Target, an OmpA family protein from Vibrio tritonius: MIKPTLKLALVLTCLGATTSFANTNLSGLQTQKHIQYSSEQYMYNQYEMVKNTFYKFDVSFIKHKEVNIVVPTDYGFKTGKSDLTRPLRDKLKLLSEFLNQYPESYVQIHGNTDNVGNADYNMMLSQSRADAVKEILAINHVNERRIETFAEGEELPRCSNSTSAGRECNRRVEITILLEQPQDF

Starting minibinder: MAGLSPEEAAAYLALLRLSRAARRGEPYDPADVEIVRRFRPGGRATNPYLRSFQRIYERYRRPFRP

All structures here are models, and every effect on binding is a computed estimate that no experiment has tested.

## Candidate 1: L13V

L13, in the binder's first helix, packs against the target's D120, M123 and M124. With valine there, the design ranks higher and becomes the working design. V13 gives up M123, while the binder's A9 now reaches M124. The shorter side chain may let the two helices sit closer.

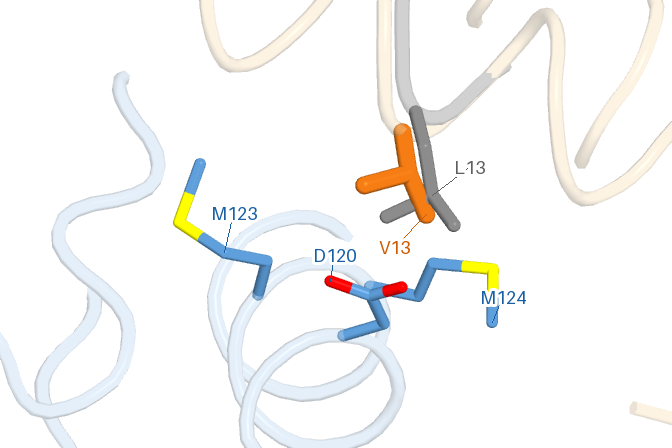
L13V beside target D120, M123 and M124, with the old side chain gray, the new one orange and target residues blue. Throughout, dashed lines are the polar contacts of just the one model drawn; the text goes by what most predictions agree on, which may be fewer bonds.

## Candidate 2: M1F

The binder's first residue lies in a loop, against target Y121, M124 and L125. Changing it to phenylalanine is predicted to be harmless but no help, so methionine stays. The ring adds a contact with target S128, but either hydrophobic side chain seems to cover this patch adequately.

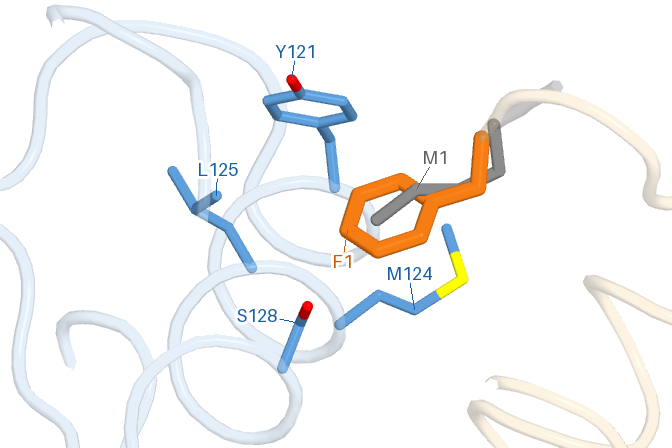
M1F with target Y121, M124, L125 and S128.

## Candidate 3: V13F

This edit puts an aromatic ring where valine meets target D120 and M124. The candidate ranks far lower and is dropped. It cannot be placed reliably on the target, plausibly because the ring needs more room than the site offers.

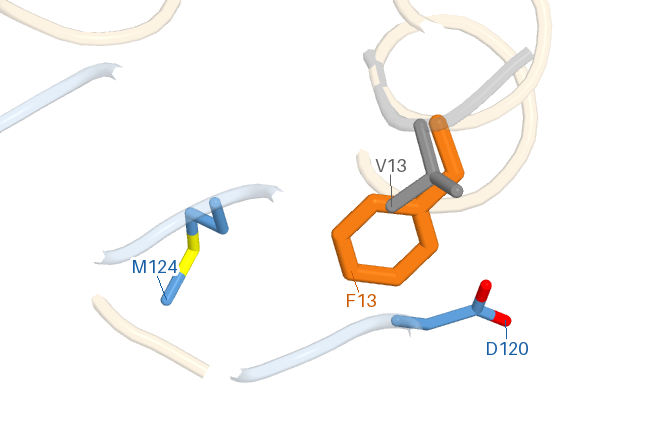
V13F with target D120 and M124.

## Candidate 4: M1F and P63A

M1F returns at the target's Y121, M124 and L125, paired with an edit to P63, which has no stable target contact in the binder's third helix. Predicted binding improves, and both edits are kept. F1 retains methionine's partners, and A63 grazes target F185. Since M1F alone changed little, P63A probably matters here, perhaps because alanine suits a helix better than proline.

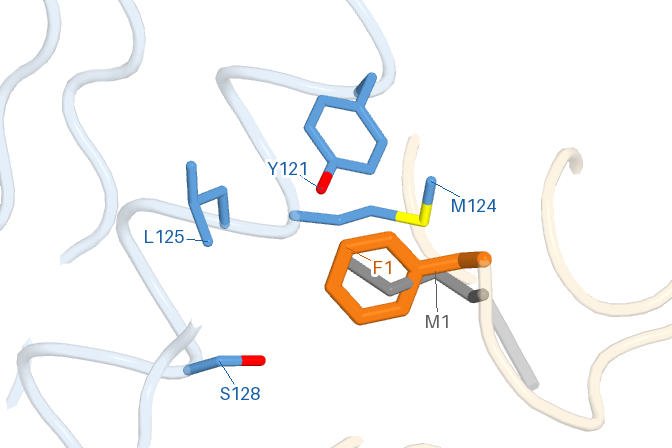
M1F with target Y121, M124, L125 and S128.

## Candidate 5: L16F and R20A

In the first helix, L16 nestles among target M123, M124, Q127 and A151, while R20 hydrogen-bonds to the backbone of target E152 and leans on E155. The pair is predicted to be very harmful and is discarded. No dependable binding arrangement emerges. Crowding at 16, lost contacts at 20 or both could be responsible.

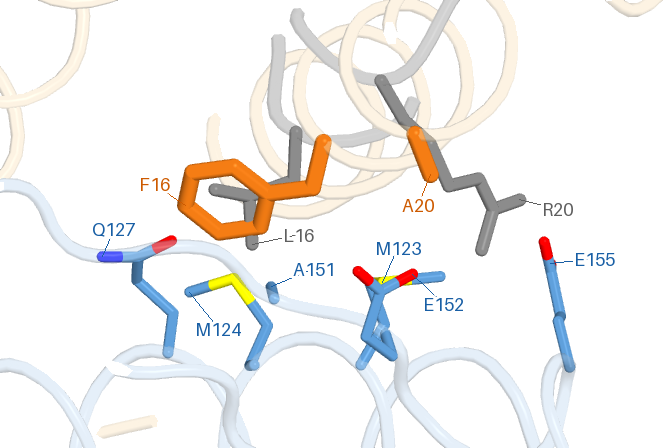
L16F and R20A with target M123, M124, Q127, A151, E152 and E155.

## Candidate 6: A10R and R20L

A10 has no lasting contact with the target, whereas R20 engages its E152 and E155. This candidate ranks higher and takes over as the working design. R10 stays clear of the target, and L20 still rests on E155. Elsewhere, the binder's R23 gains a hydrogen bond to the backbone of target A151, and its R55 gains one to T149, though the salt bridge from binder R24 to E152 is among the losses. A small shift in seating may explain the gain, but neither edit can be credited alone.

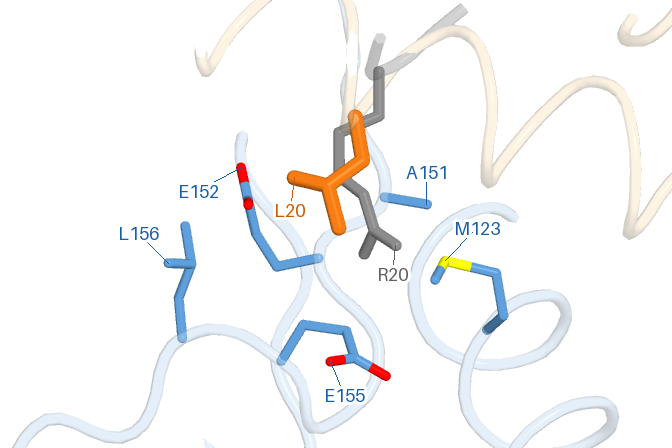
R20L with target M123, A151, E152, E155 and L156.

## Candidate 7: L16G

Glycine removes the side chain that sits among target M123, M124, Q127 and A151. The design is predicted to bind far more weakly, so leucine remains. The model finds no convincing placement, probably because glycine both empties a hydrophobic site and loosens the helix.

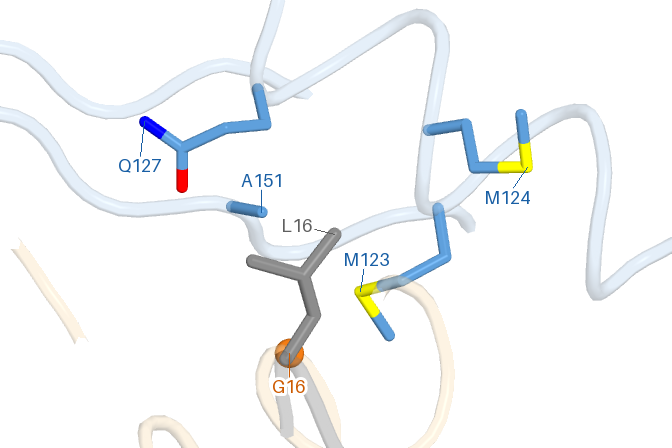
L16G with target M123, M124, Q127 and A151.

## Candidate 8: R55F

R55, in the third helix, forms a salt bridge with target D131 and a hydrogen bond with T149, although the target's positive K134 is close. Phenylalanine ranks lower and is not adopted. It only brushes K134 and I147 on the target. Arginine's polar bonds apparently outweigh any repulsion from the lysine.

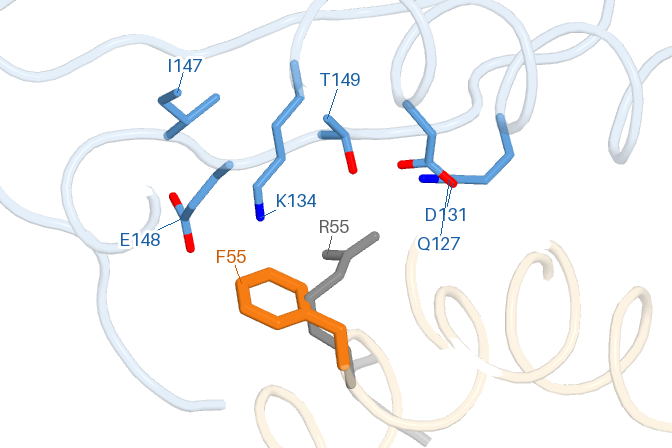
R55F with target Q127, D131, K134, I147, E148 and T149.

## Candidate 9: L16Y

Tyrosine now replaces the leucine packed against target M123, M124, Q127 and A151. Predicted binding is badly impaired, and the edit is rejected. Again the binder has no reliable position. Taken with the glycine and phenylalanine candidates, this suggests a site that must be filled but cannot take a ring.

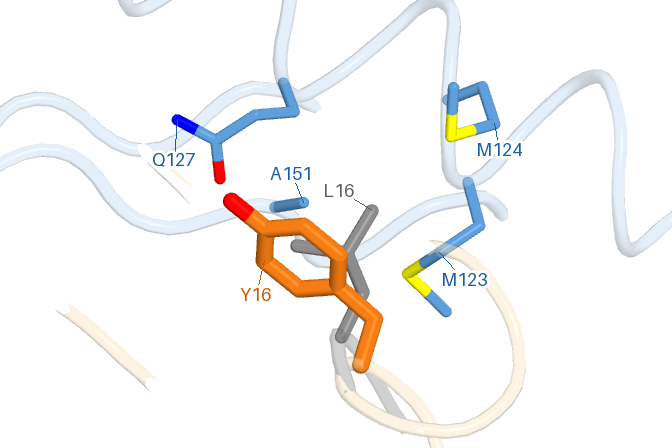
L16Y with target M123, M124, Q127 and A151.

## Candidate 10: R23W and Y49Q

R23, in the first helix, packs on target F150 and F185, hydrogen-bonds to the A151 backbone and pairs with E152. Y49, in the third, only skims target S128. Together the edits rank far lower, and neither is kept. The modeled complex is too uncertain to read. Losing arginine's charge and reach is the likelier cause, though Y49Q may contribute.

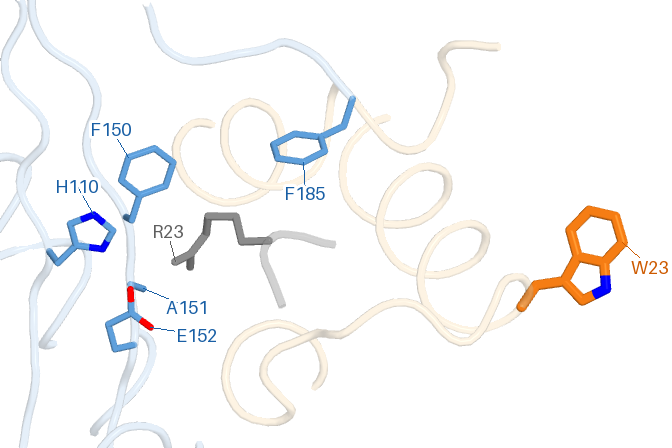
R23W, laid onto the earlier design's pose, with target H110, F150, A151, E152 and F185.

## Candidate 11: L20R and A22L

L20 rests on target E155, and A22, further along the same helix, lightly touches F185. With both changed, the ranking hardly moves and the working design stands. R20 forms a salt bridge with target E152, while L22 still only grazes F185. An exposed salt bridge may gain little over contact with water, and leucine at 20 looks replaceable.

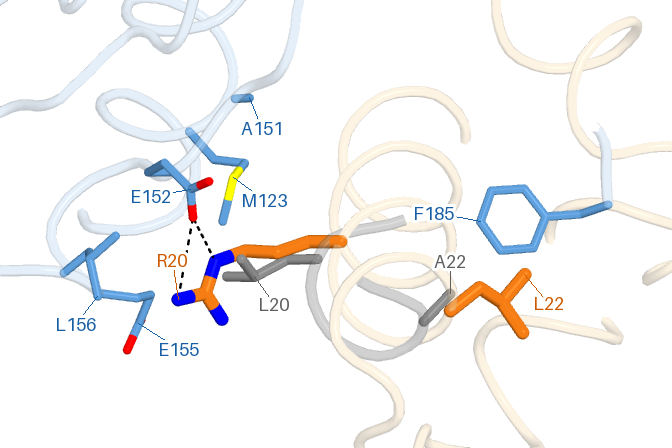
L20R and A22L with target M123, A151, E152, E155, L156 and F185.

## Candidate 12: V13F

Phenylalanine is tried again at the valine facing target D120 and M124, now in a design that also carries M1F, P63A, A10R and R20L. It is predicted to be very harmful, and valine stays. This time the ring does pack on both residues, but binder F1, L16 and R55 lose target L125, A151 and T149, respectively. Despite new hydrogen bonds elsewhere, the added bulk seems to push the binder out of its seat.

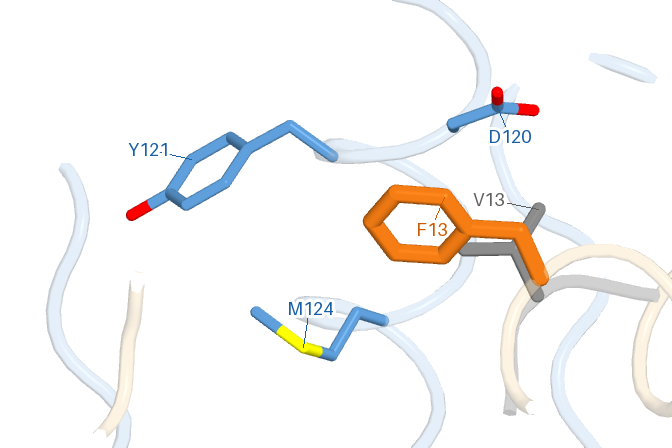
V13F with target D120, Y121 and M124.

## Candidate 13: R65L

R65 sits in the binder's tail and makes no steady contact with the target. The leucine version is predicted to bind more tightly and is carried forward. L65 has no steady contact either, but binder R24 gains a hydrogen bond to the backbone of target E155, and binder R59 packs on F185. The effect appears indirect, and the contacts do not show how it arises.

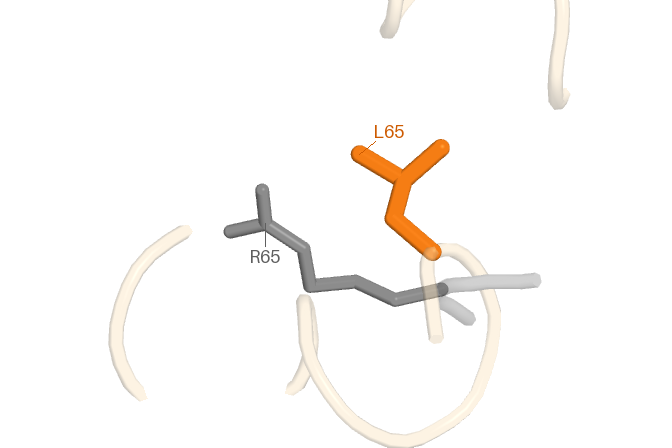
R65L, with no target residue near enough to be drawn.

## Candidate 14: E26R

This edit reverses the charge of a binder loop residue with no regular target partner. The candidate ranks about level and is set aside. R26 barely reaches target E155, and binder R24 trades its bond to that residue's backbone for a salt bridge with E152. The exchange may simply be even.

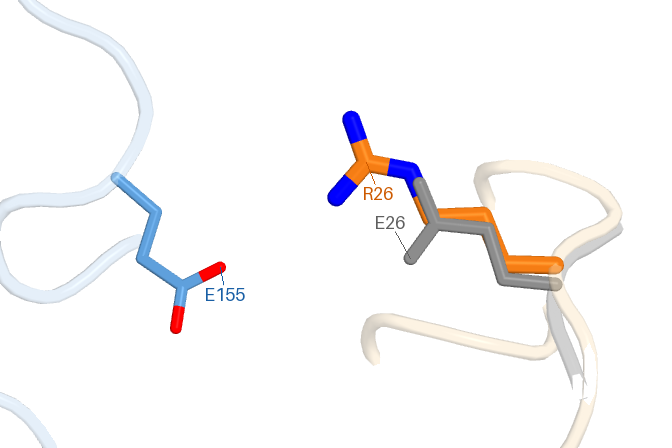
E26R with target E155.

## Candidate 15: R17Q

R17, in the first helix, forms a salt bridge with target D120. Glutamine is predicted to impair binding, so arginine is retained. Q17 makes only glancing contact with target M123 and E155, and binder F1 loses touch with S128. A shorter, neutral side chain presumably cannot replace the charge pairing.

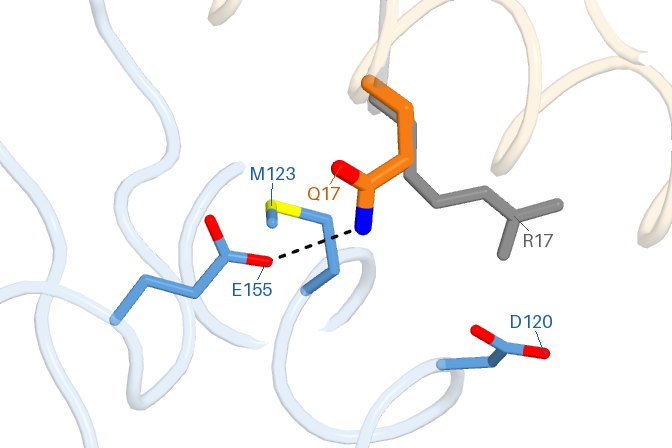
R17Q with target D120, M123 and E155.

## Candidate 16: S5T and F53Y

Neither S5, in the opening loop, nor F53, in the third helix, holds a contact with the target. Predicted binding is essentially unchanged, and the edits are left out. The new residues also stay off the interface, which likely explains why these conservative swaps matter so little.

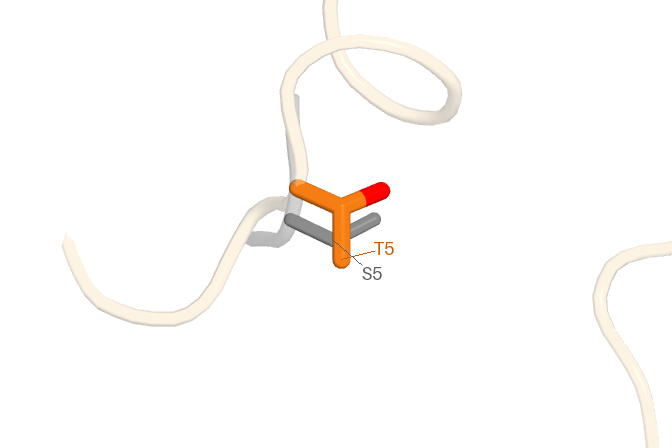
S5T, with no target residue near enough to be drawn.

## Candidate 17: R59L

From the third helix, R59 packs along target E148, F150 and F185, forms a salt bridge with E148 and hydrogen-bonds to the Q183 backbone. Leucine ranks far lower and is discarded. Of those contacts, only the packing on E148 survives. The site appears to need both arginine's long nonpolar stem and its charged tip.

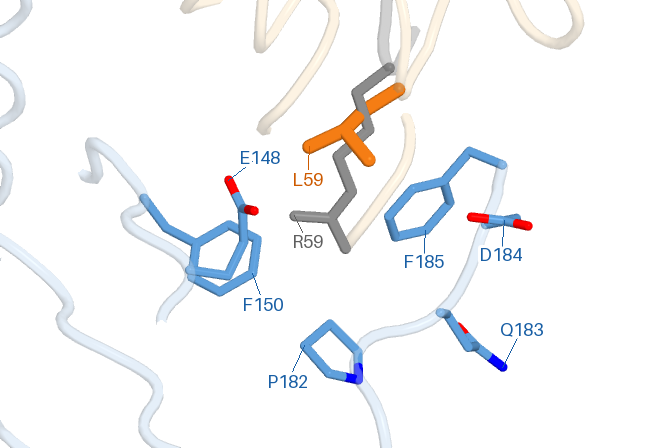
R59L with target E148, F150, P182, Q183, D184 and F185.

## Candidate 18: F1M

This edit restores methionine where F1 covers target Y121, M124, L125 and S128. It makes no appreciable difference to the ranking, and phenylalanine stays. Only the S128 contact goes, reinforcing the impression that either residue serves here.

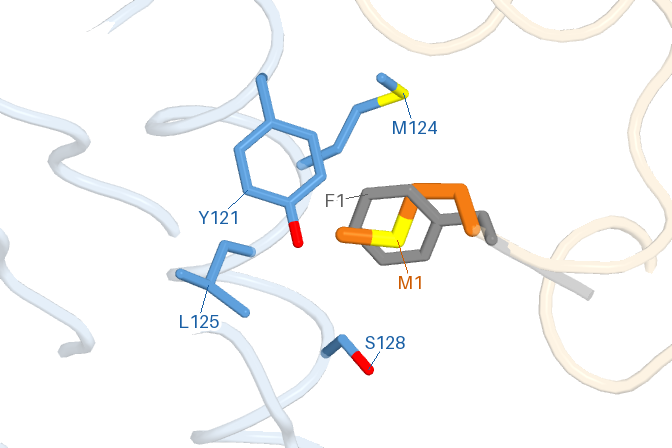
F1M with target Y121, M124, L125 and S128.

The best design overall is candidate 13, which carries M1F, A10R, L13V, R20L, P63A and R65L. It ranks far above the start, and its interface is modeled with confidence.

Final sequence: FAGLSPEEARAYVALLRLSLAARRGEPYDPADVEIVRRFRPGGRATNPYLRSFQRIYERYRRAFLP

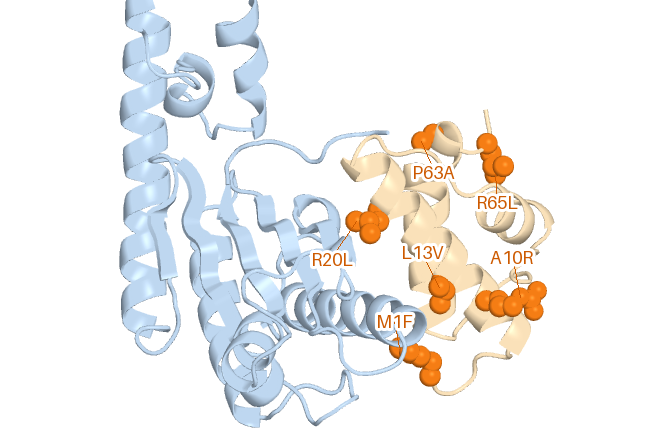
The final complex, with the target pale blue, the binder pale orange and side chains that differ from the start as orange spheres.

Against the target helix bearing M123 and M124, the predictions favor closely fitted aliphatic side chains: valine at binder position 13 and leucine at 16. Aromatic rings at either position, and glycine at 16, are best avoided. Position 1 accepts methionine or phenylalanine.

Around that core, the predictions favor binder arginines facing the target's acidic residues: R17 at D120, R55 at D131 and R59 at E148. R23 at E152 probably belongs with them, though it was never changed alone. R23 and R59 also lay their stems on target F150 and F185. Neutral replacements at these sites rank lower, yet adding arginine at 26, or restoring it at 20 alongside A22L, brings no predicted gain. Toward the binder's end, the models prefer leucine at 65 and probably alanine at 63, though neither makes much contact with the target.